Engineer: The target is an antibiotic biosynthesis monooxygenase from Streptomycetaceae: MTSGFGLIVRFNLRDAEAAEAFDSLVEETLHGIRAHEPGTLSYVVHTVADEPNSRIFYELYADRAAFDQHEQQAHTRHFLAERGKYVADFEVTFVQSQGAAGVWK

The starting design is a 90-residue minibinder: SSDLFKGLSDGERKAIVSIYMKAIKKLMKENRKGMREINALIDLQEKLIKELGNNSEDAKRFLRLLEEIRDGYDDQYQAMVQAMAILFEN

Co-folded model of the target and the binder:
Amino acid sequence: MTSGFGLIVRFNLRDAEAAEAFDSLVEETLHGIRAHEPGTLSYVVHTVADEPNSRIFYELYADRAAFDQHEQQAHTRHFLAERGKYVADFEVTFVQSQGAAGVWK
Amino acid sequence: SSDLFKGLSDGERKAIVSIYMKAIKKLMKENRKGMREINALIDLQEKLIKELGNNSEDAKRFLRLLEEIRDGYDDQYQAMVQAMAILFEN
């Protein structure tokens, strides 16, 4: 069984107004993911306690090809083109699953 | 991607991947520093336009140039994410 292709993205948004607009943009992106991406196994957006302008994404794809397919989607390309208005800083960390338990939704 | 390292031994491949990943991770960190700096300049220019009432075409054009620079940082980071995705697989 493959362990998938995973990444964590931390976003720091410019201010509260930018964070609200970013969340709206992300909701559009999530609709596209749900509709078009069977290879995206998990895509979870988190707020961060005591950091109102921070977001952490956990993204898990079935494999590298599924990640590439996500990156090529119209909704993803739109997100990448628009997010710069709202984001002060972000960082991508690639992760490898070492094990999992539980059921998510 | 399997052809990316065609002709290399496993040891040679691991060494080259390590070199690429280390260098690209450093460039990604430098890119984030530049992103923070350009966003600070955009904030300043927006403040000058809004709070000081400078609605000149020069002020607005300079803001657009700063935003183009920010978009360049974002595009560069995305290219590095793609490169890292390839390297992480190997």

How does it sit on the target?

Analyst: All structures and binding effects here are predicted, not measured. Two binder helices form the interface. On the first, R32 and R36 pair with target E91 and D89, N39 hydrogen-bonds to target backbone, and D43 and E46 pair with target R14. The second lays Y77, V81, M84, A85 and F88 across target strand residues, including F5, F90, V92 and F94, while its polar side chains reach the target's helices. Each round mutates the best design so far, the parent sequence.

Engineer: Round 1 is A85I. The binder's alanine nestles against target F5, F67 and F94. What happens?

Analyst: It underperforms the parent sequence in silico by a wide margin. No reliable pose emerges, so there are no new contacts to read. Branched isoleucine probably needs more room than the three rings allow.

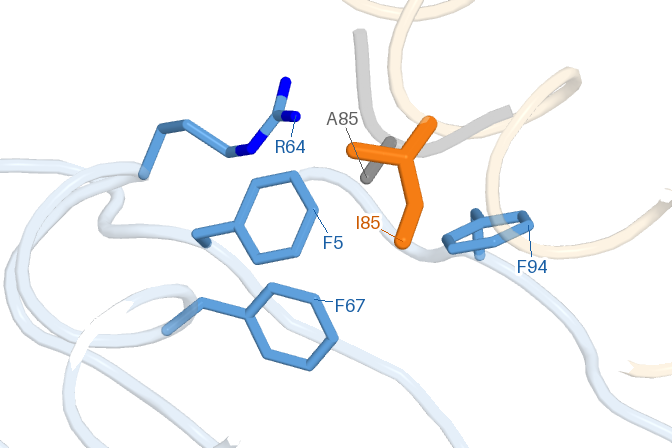
A85I beside target F5, F67 and F94, with the old side chain gray, the new one orange and target residues blue. The close-ups each come from a single predicted structure, whose polar contacts are dashed; a bond that most other predictions lack is treated as absent in the text.

Engineer: Round 2 combines Q82R and E89D. Binder Q82 hydrogen-bonds to target E71, and binder E89 forms a salt bridge with target R64.

Analyst: The pair outperforms in silico, and both mutations carry forward. R82 makes a salt bridge with E71, while the shorter aspartate keeps the one with R64. Either the added charge pair or the shorter reach could help.

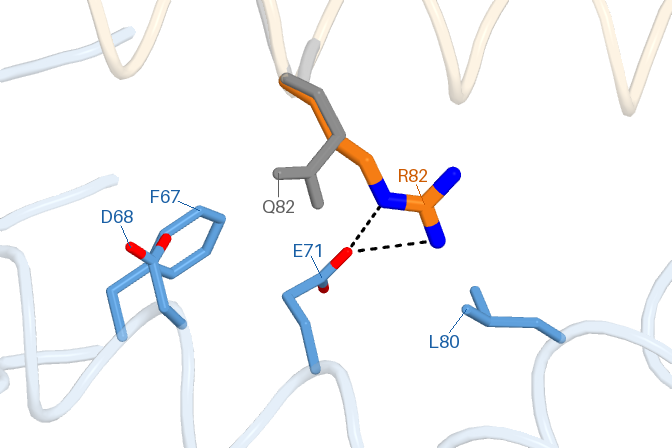
Q82R with target F67, D68, E71 and L80.

Engineer: Round 3 is R82S, replacing the arginine that now pairs with target E71.

Analyst: It comes out about level in silico, so R82 stays. Serine makes no lasting target contact, which suggests that this salt bridge is dispensable and may not explain the previous gain.

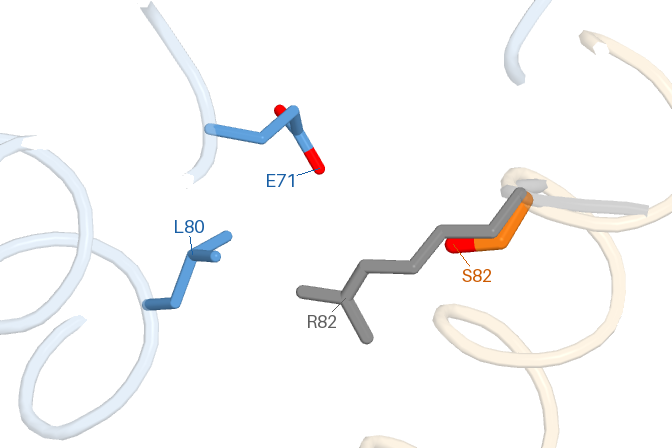
R82S near target E71 and L80.

Engineer: What about F88I with D89S in round 4? Binder F88 rests against target F5, F94, V95 and Q96, and binder D89 pairs with target R64.

Analyst: The variant roughly matches the parent sequence in silico and is not kept. Isoleucine touches only F94, and serine meets R64 without a charge pair. Neither the broad ring nor the salt bridge seems essential, though opposing effects could cancel.

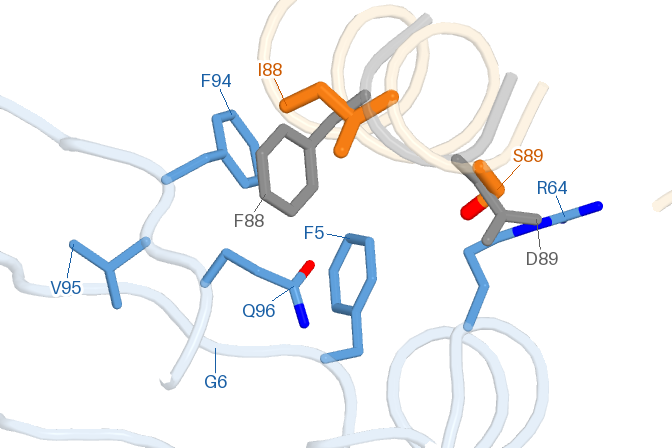
F88I and D89S with target F5, R64, F94, V95 and Q96.

Engineer: Round 5 brings R70E and D74H. Binder R70 hydrogen-bonds to the backbone of target G84, and D74 forms a salt bridge with target R83.

Analyst: There is little change in silico, and the parent sequence stands. E70 pairs with target R14, and H74 lies against target V87 and F90. Meanwhile, binder N39 trades its backbone hydrogen bonds for contact with R14, so gains and losses may balance.

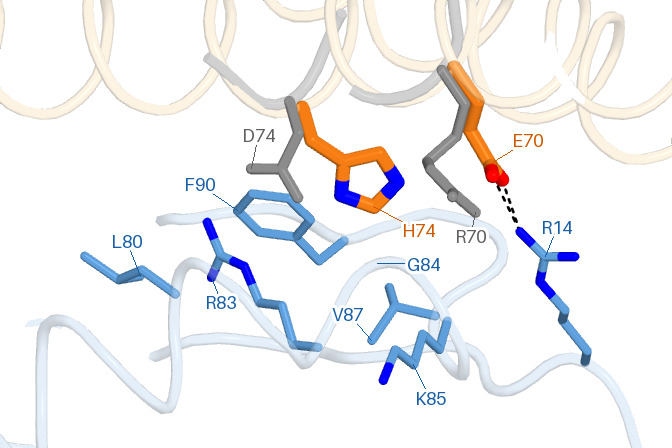
R70E and D74H with target R14, R83, G84, V87 and F90.

Engineer: Round 6 makes R32L and D89L in the binder. R32 bridges to target D89 and E91, while the binder's own D89 pairs with target R64.

Analyst: This combination underperforms in silico. L32 touches target F90 and L89 touches target Q96, but all those salt bridges disappear. Since round 4 tolerates losing the one to R64, removing arginine from beside the acidic strand is the likelier cost.

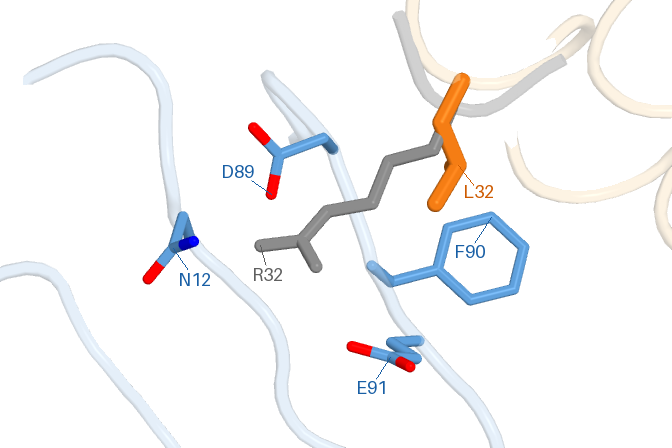
R32L beside target D89, F90 and E91.

Engineer: Round 7 is D74W with I86Y. Binder D74 pairs with target R83, and I86 only grazes target R64.

Analyst: Together they underperform the parent sequence in silico. Tryptophan spreads over target R83, G84, V87 and F90, and tyrosine leans on R64. However, binder R70 and Y77 lose their hydrogen bonds to target backbone, and V81 leaves target V92. The added bulk may unseat the second helix.

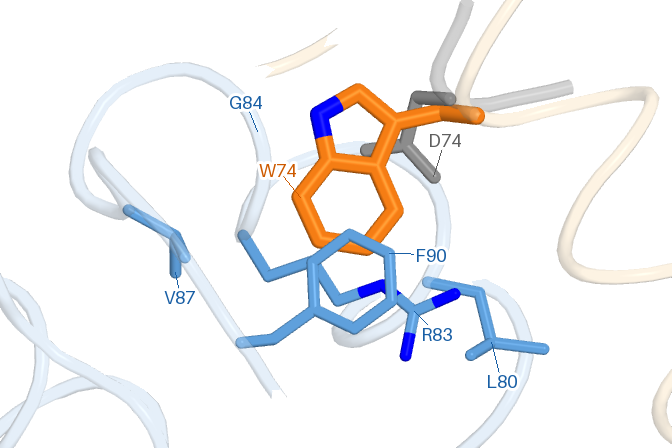
D74W with target R83, G84, V87 and F90.

Engineer: In round 8, F88V alone replaces the ring that contacts target F5, F94, V95 and Q96. How does it fare?

Analyst: It outperforms in silico and joins the parent sequence. Valine keeps F5 and F94, and binder M35 gains contact with target D89. A compact side chain may let the binder settle better. Isoleucine in round 4 misses F5, which could explain the difference, although another mutation accompanies it.

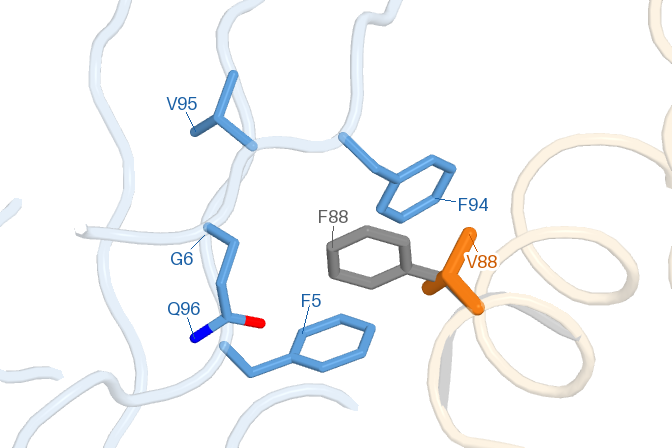
F88V with target F5, F94, V95 and Q96.

Engineer: Round 9 is A85F, at the alanine facing target F5, F67 and F94.

Analyst: In silico, it underperforms heavily. The ring touches all three and reaches target L7, but binder V88 loses target F94, M35 loses target D89, and R32 loses a hydrogen bond to the backbone of target F90. As with isoleucine, a larger residue here probably keeps the rest of the binder from seating properly.

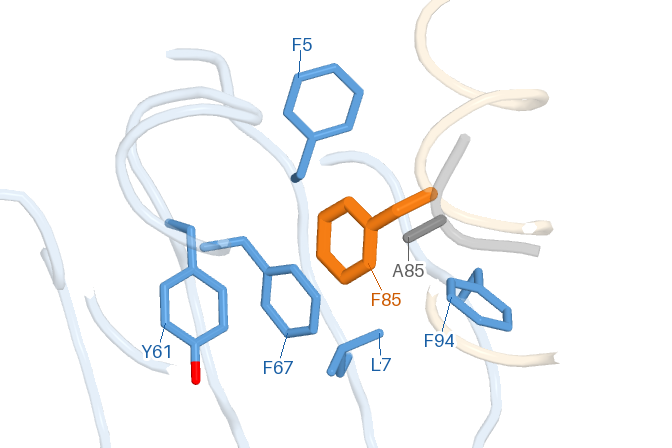
A85F among target F5, L7, F67 and F94.

Engineer: Round 10 pairs R32M with M84Y. Binder R32 engages target D89, E91 and the F90 backbone, and M84 lies on target F94.

Analyst: The result underperforms the parent sequence in silico. Y84 still meets F94, while M32 touches target D89 and F90 without salt bridges or the hydrogen bond. Losing those polar links is a plausible cause, though tyrosine may contribute.

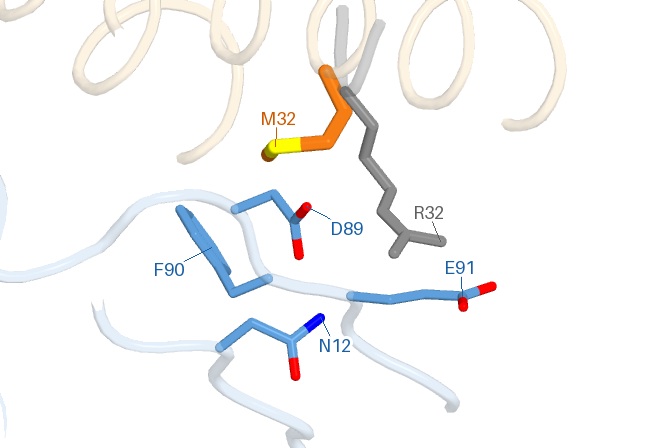
R32M beside target D89, F90 and E91.

Engineer: Round 11 has R32K and D74E. Binder R32 holds those same two acids and backbone, and D74 pairs with target R83.

Analyst: This variant underperforms by a large margin in silico. Both new residues keep the salt bridges, and E74 adds contact with target F90. Yet lysine lacks the backbone hydrogen bond, and binder Q78 loses hydrogen bonds to target E71 and R83. Side-chain length and geometry apparently matter beyond charge, at one position or both.

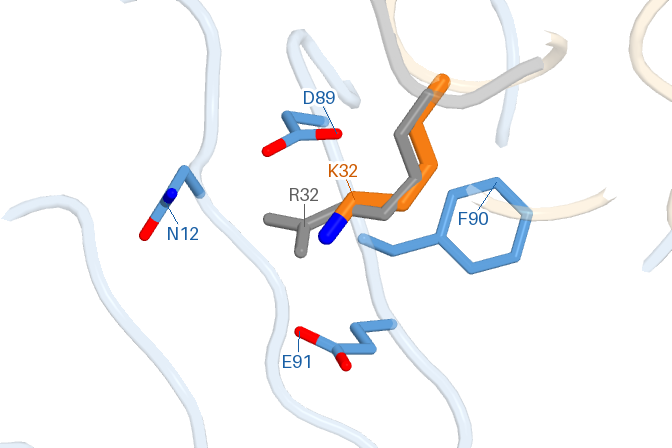
R32K with target N12, D89, F90 and E91.

Engineer: Round 12 is N31A with D74V. Binder N31 has no stable target contact, and D74 sits against target R83 in a salt bridge.

Analyst: The pair outperforms the parent sequence in silico, and both are kept. A31 also stays clear of the target, while V74 rests on target G84. Binder M35, R70 and Y77 gain contacts with target F90, K85 and E91, respectively, though Q78 leaves target L80. Valine may fit more snugly, and alanine may stabilize the first helix, but their effects cannot be separated.

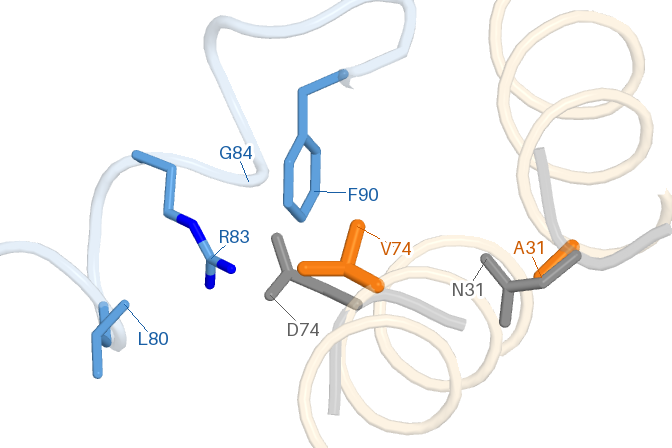
D74V and N31A, with target L80, R83, G84 and F90.

Engineer: Round 13 introduces V74R and I86R. Binder V74 touches target G84, and I86 just brushes target R64.

Analyst: They underperform severely in silico. R74 hydrogen-bonds to the backbone of target A81, R86 puts its positive charge next to R64, and binder R32 loses its backbone hydrogen bond. Charge repulsion and crowding at position 74 are both plausible causes.

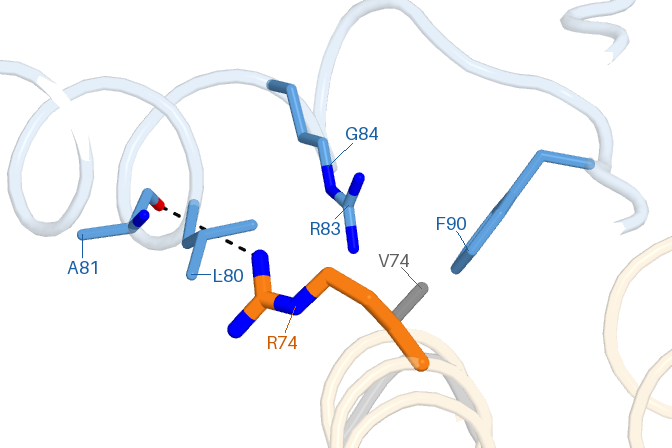
V74R near target A81, R83 and G84.

Engineer: Round 14 is R32Y alone, at the arginine linked to target D89, E91 and the F90 backbone. What follows?

Analyst: It greatly underperforms in silico, and the binder shifts position. Tyrosine lies against target G84, V87 and F90 and hydrogen-bonds to the V87 backbone. Binder M21, K25 and M28 come into contact, while M35 and R36 lose their packing. This single mutation suggests that arginine helps hold the first helix in register.

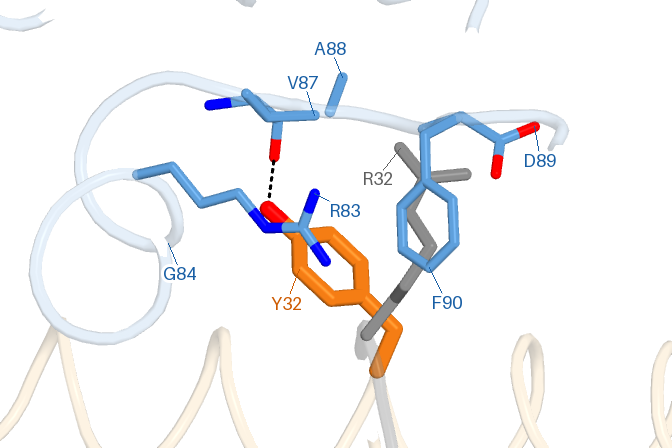
R32Y with target G84, V87, D89 and F90, the old binder laid onto the new pose.

Engineer: Round 15 combines N39F and A85S. Binder N39 hydrogen-bonds to the backbone of target V87 and A88, and A85 sits among target F5, F67 and F94.

Analyst: In silico, the combination underperforms. F39 rests on target R14 and A88, but its ring cannot make those hydrogen bonds. Serine keeps the three aromatic contacts while bringing a hydroxyl into nonpolar surroundings. Either change could be responsible.

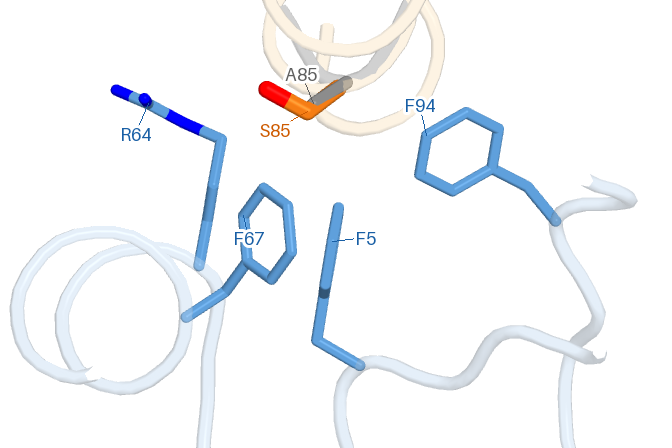
A85S with target F5, F67 and F94.

Engineer: Round 16 is I42Y with D43E. Binder I42 makes only glancing contact with target R14, and D43 forms a salt bridge with it.

Analyst: It underperforms the parent sequence in silico. Tyrosine lies against R14 and glutamate keeps the bridge, so the local contacts do not explain the result. Binder R70 and Y77 lose contact with target K85 and E91, perhaps reflecting a small change in seating.

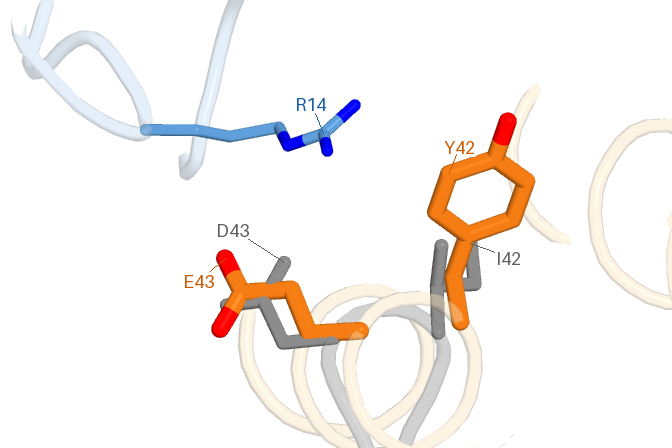
I42Y and D43E beside target R14.

Engineer: Which design is best overall?

Analyst: The one from round 12, carrying N31A, D74V, Q82R, F88V and E89D. It far outperforms the start in silico, with a confidently predicted interface. Its sequence is: SSDLFKGLSDGERKAIVSIYMKAIKKLMKEARKGMREINALIDLQEKLIKELGNNSEDAKRFLRLLEEIRDGYVDQYQAMVRAMAILVDN

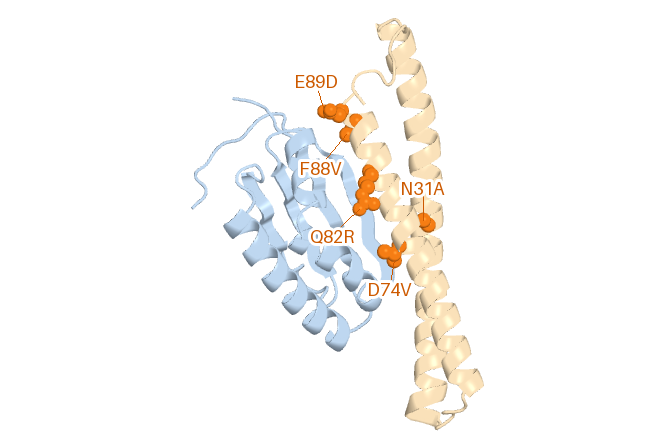
The whole final complex, with the target pale blue, the binder pale orange and side chains that differ from the start as orange spheres.

Engineer: What does this target want from a binder?

Analyst: On the first helix, the predictions favor arginine at 32, where it can engage target D89, E91 and the F90 backbone together. The best design supports it with M35 and R36 against target D89, N39 bonded to target backbone, and acids at 43 and 46 facing target R14, though none of these is varied alone.

On the second helix, they favor alanine at 85 against target F5, F67 and F94, and compact valine at 88. Binder Y77, V81 and M84 cover the neighboring strand surface. Valine also appears to suit position 74, although it arrives with N31A, and the salt bridges from binder positions 74, 82 and 89 look optional.

For predicted binding, avoid enlarging binder residue 85 or replacing R32. The paired mutations also argue, less firmly, against tryptophan or arginine at 74 and a positive charge beside target R64. A bulky side chain that gains local contacts often seems to cost the binder its fit elsewhere.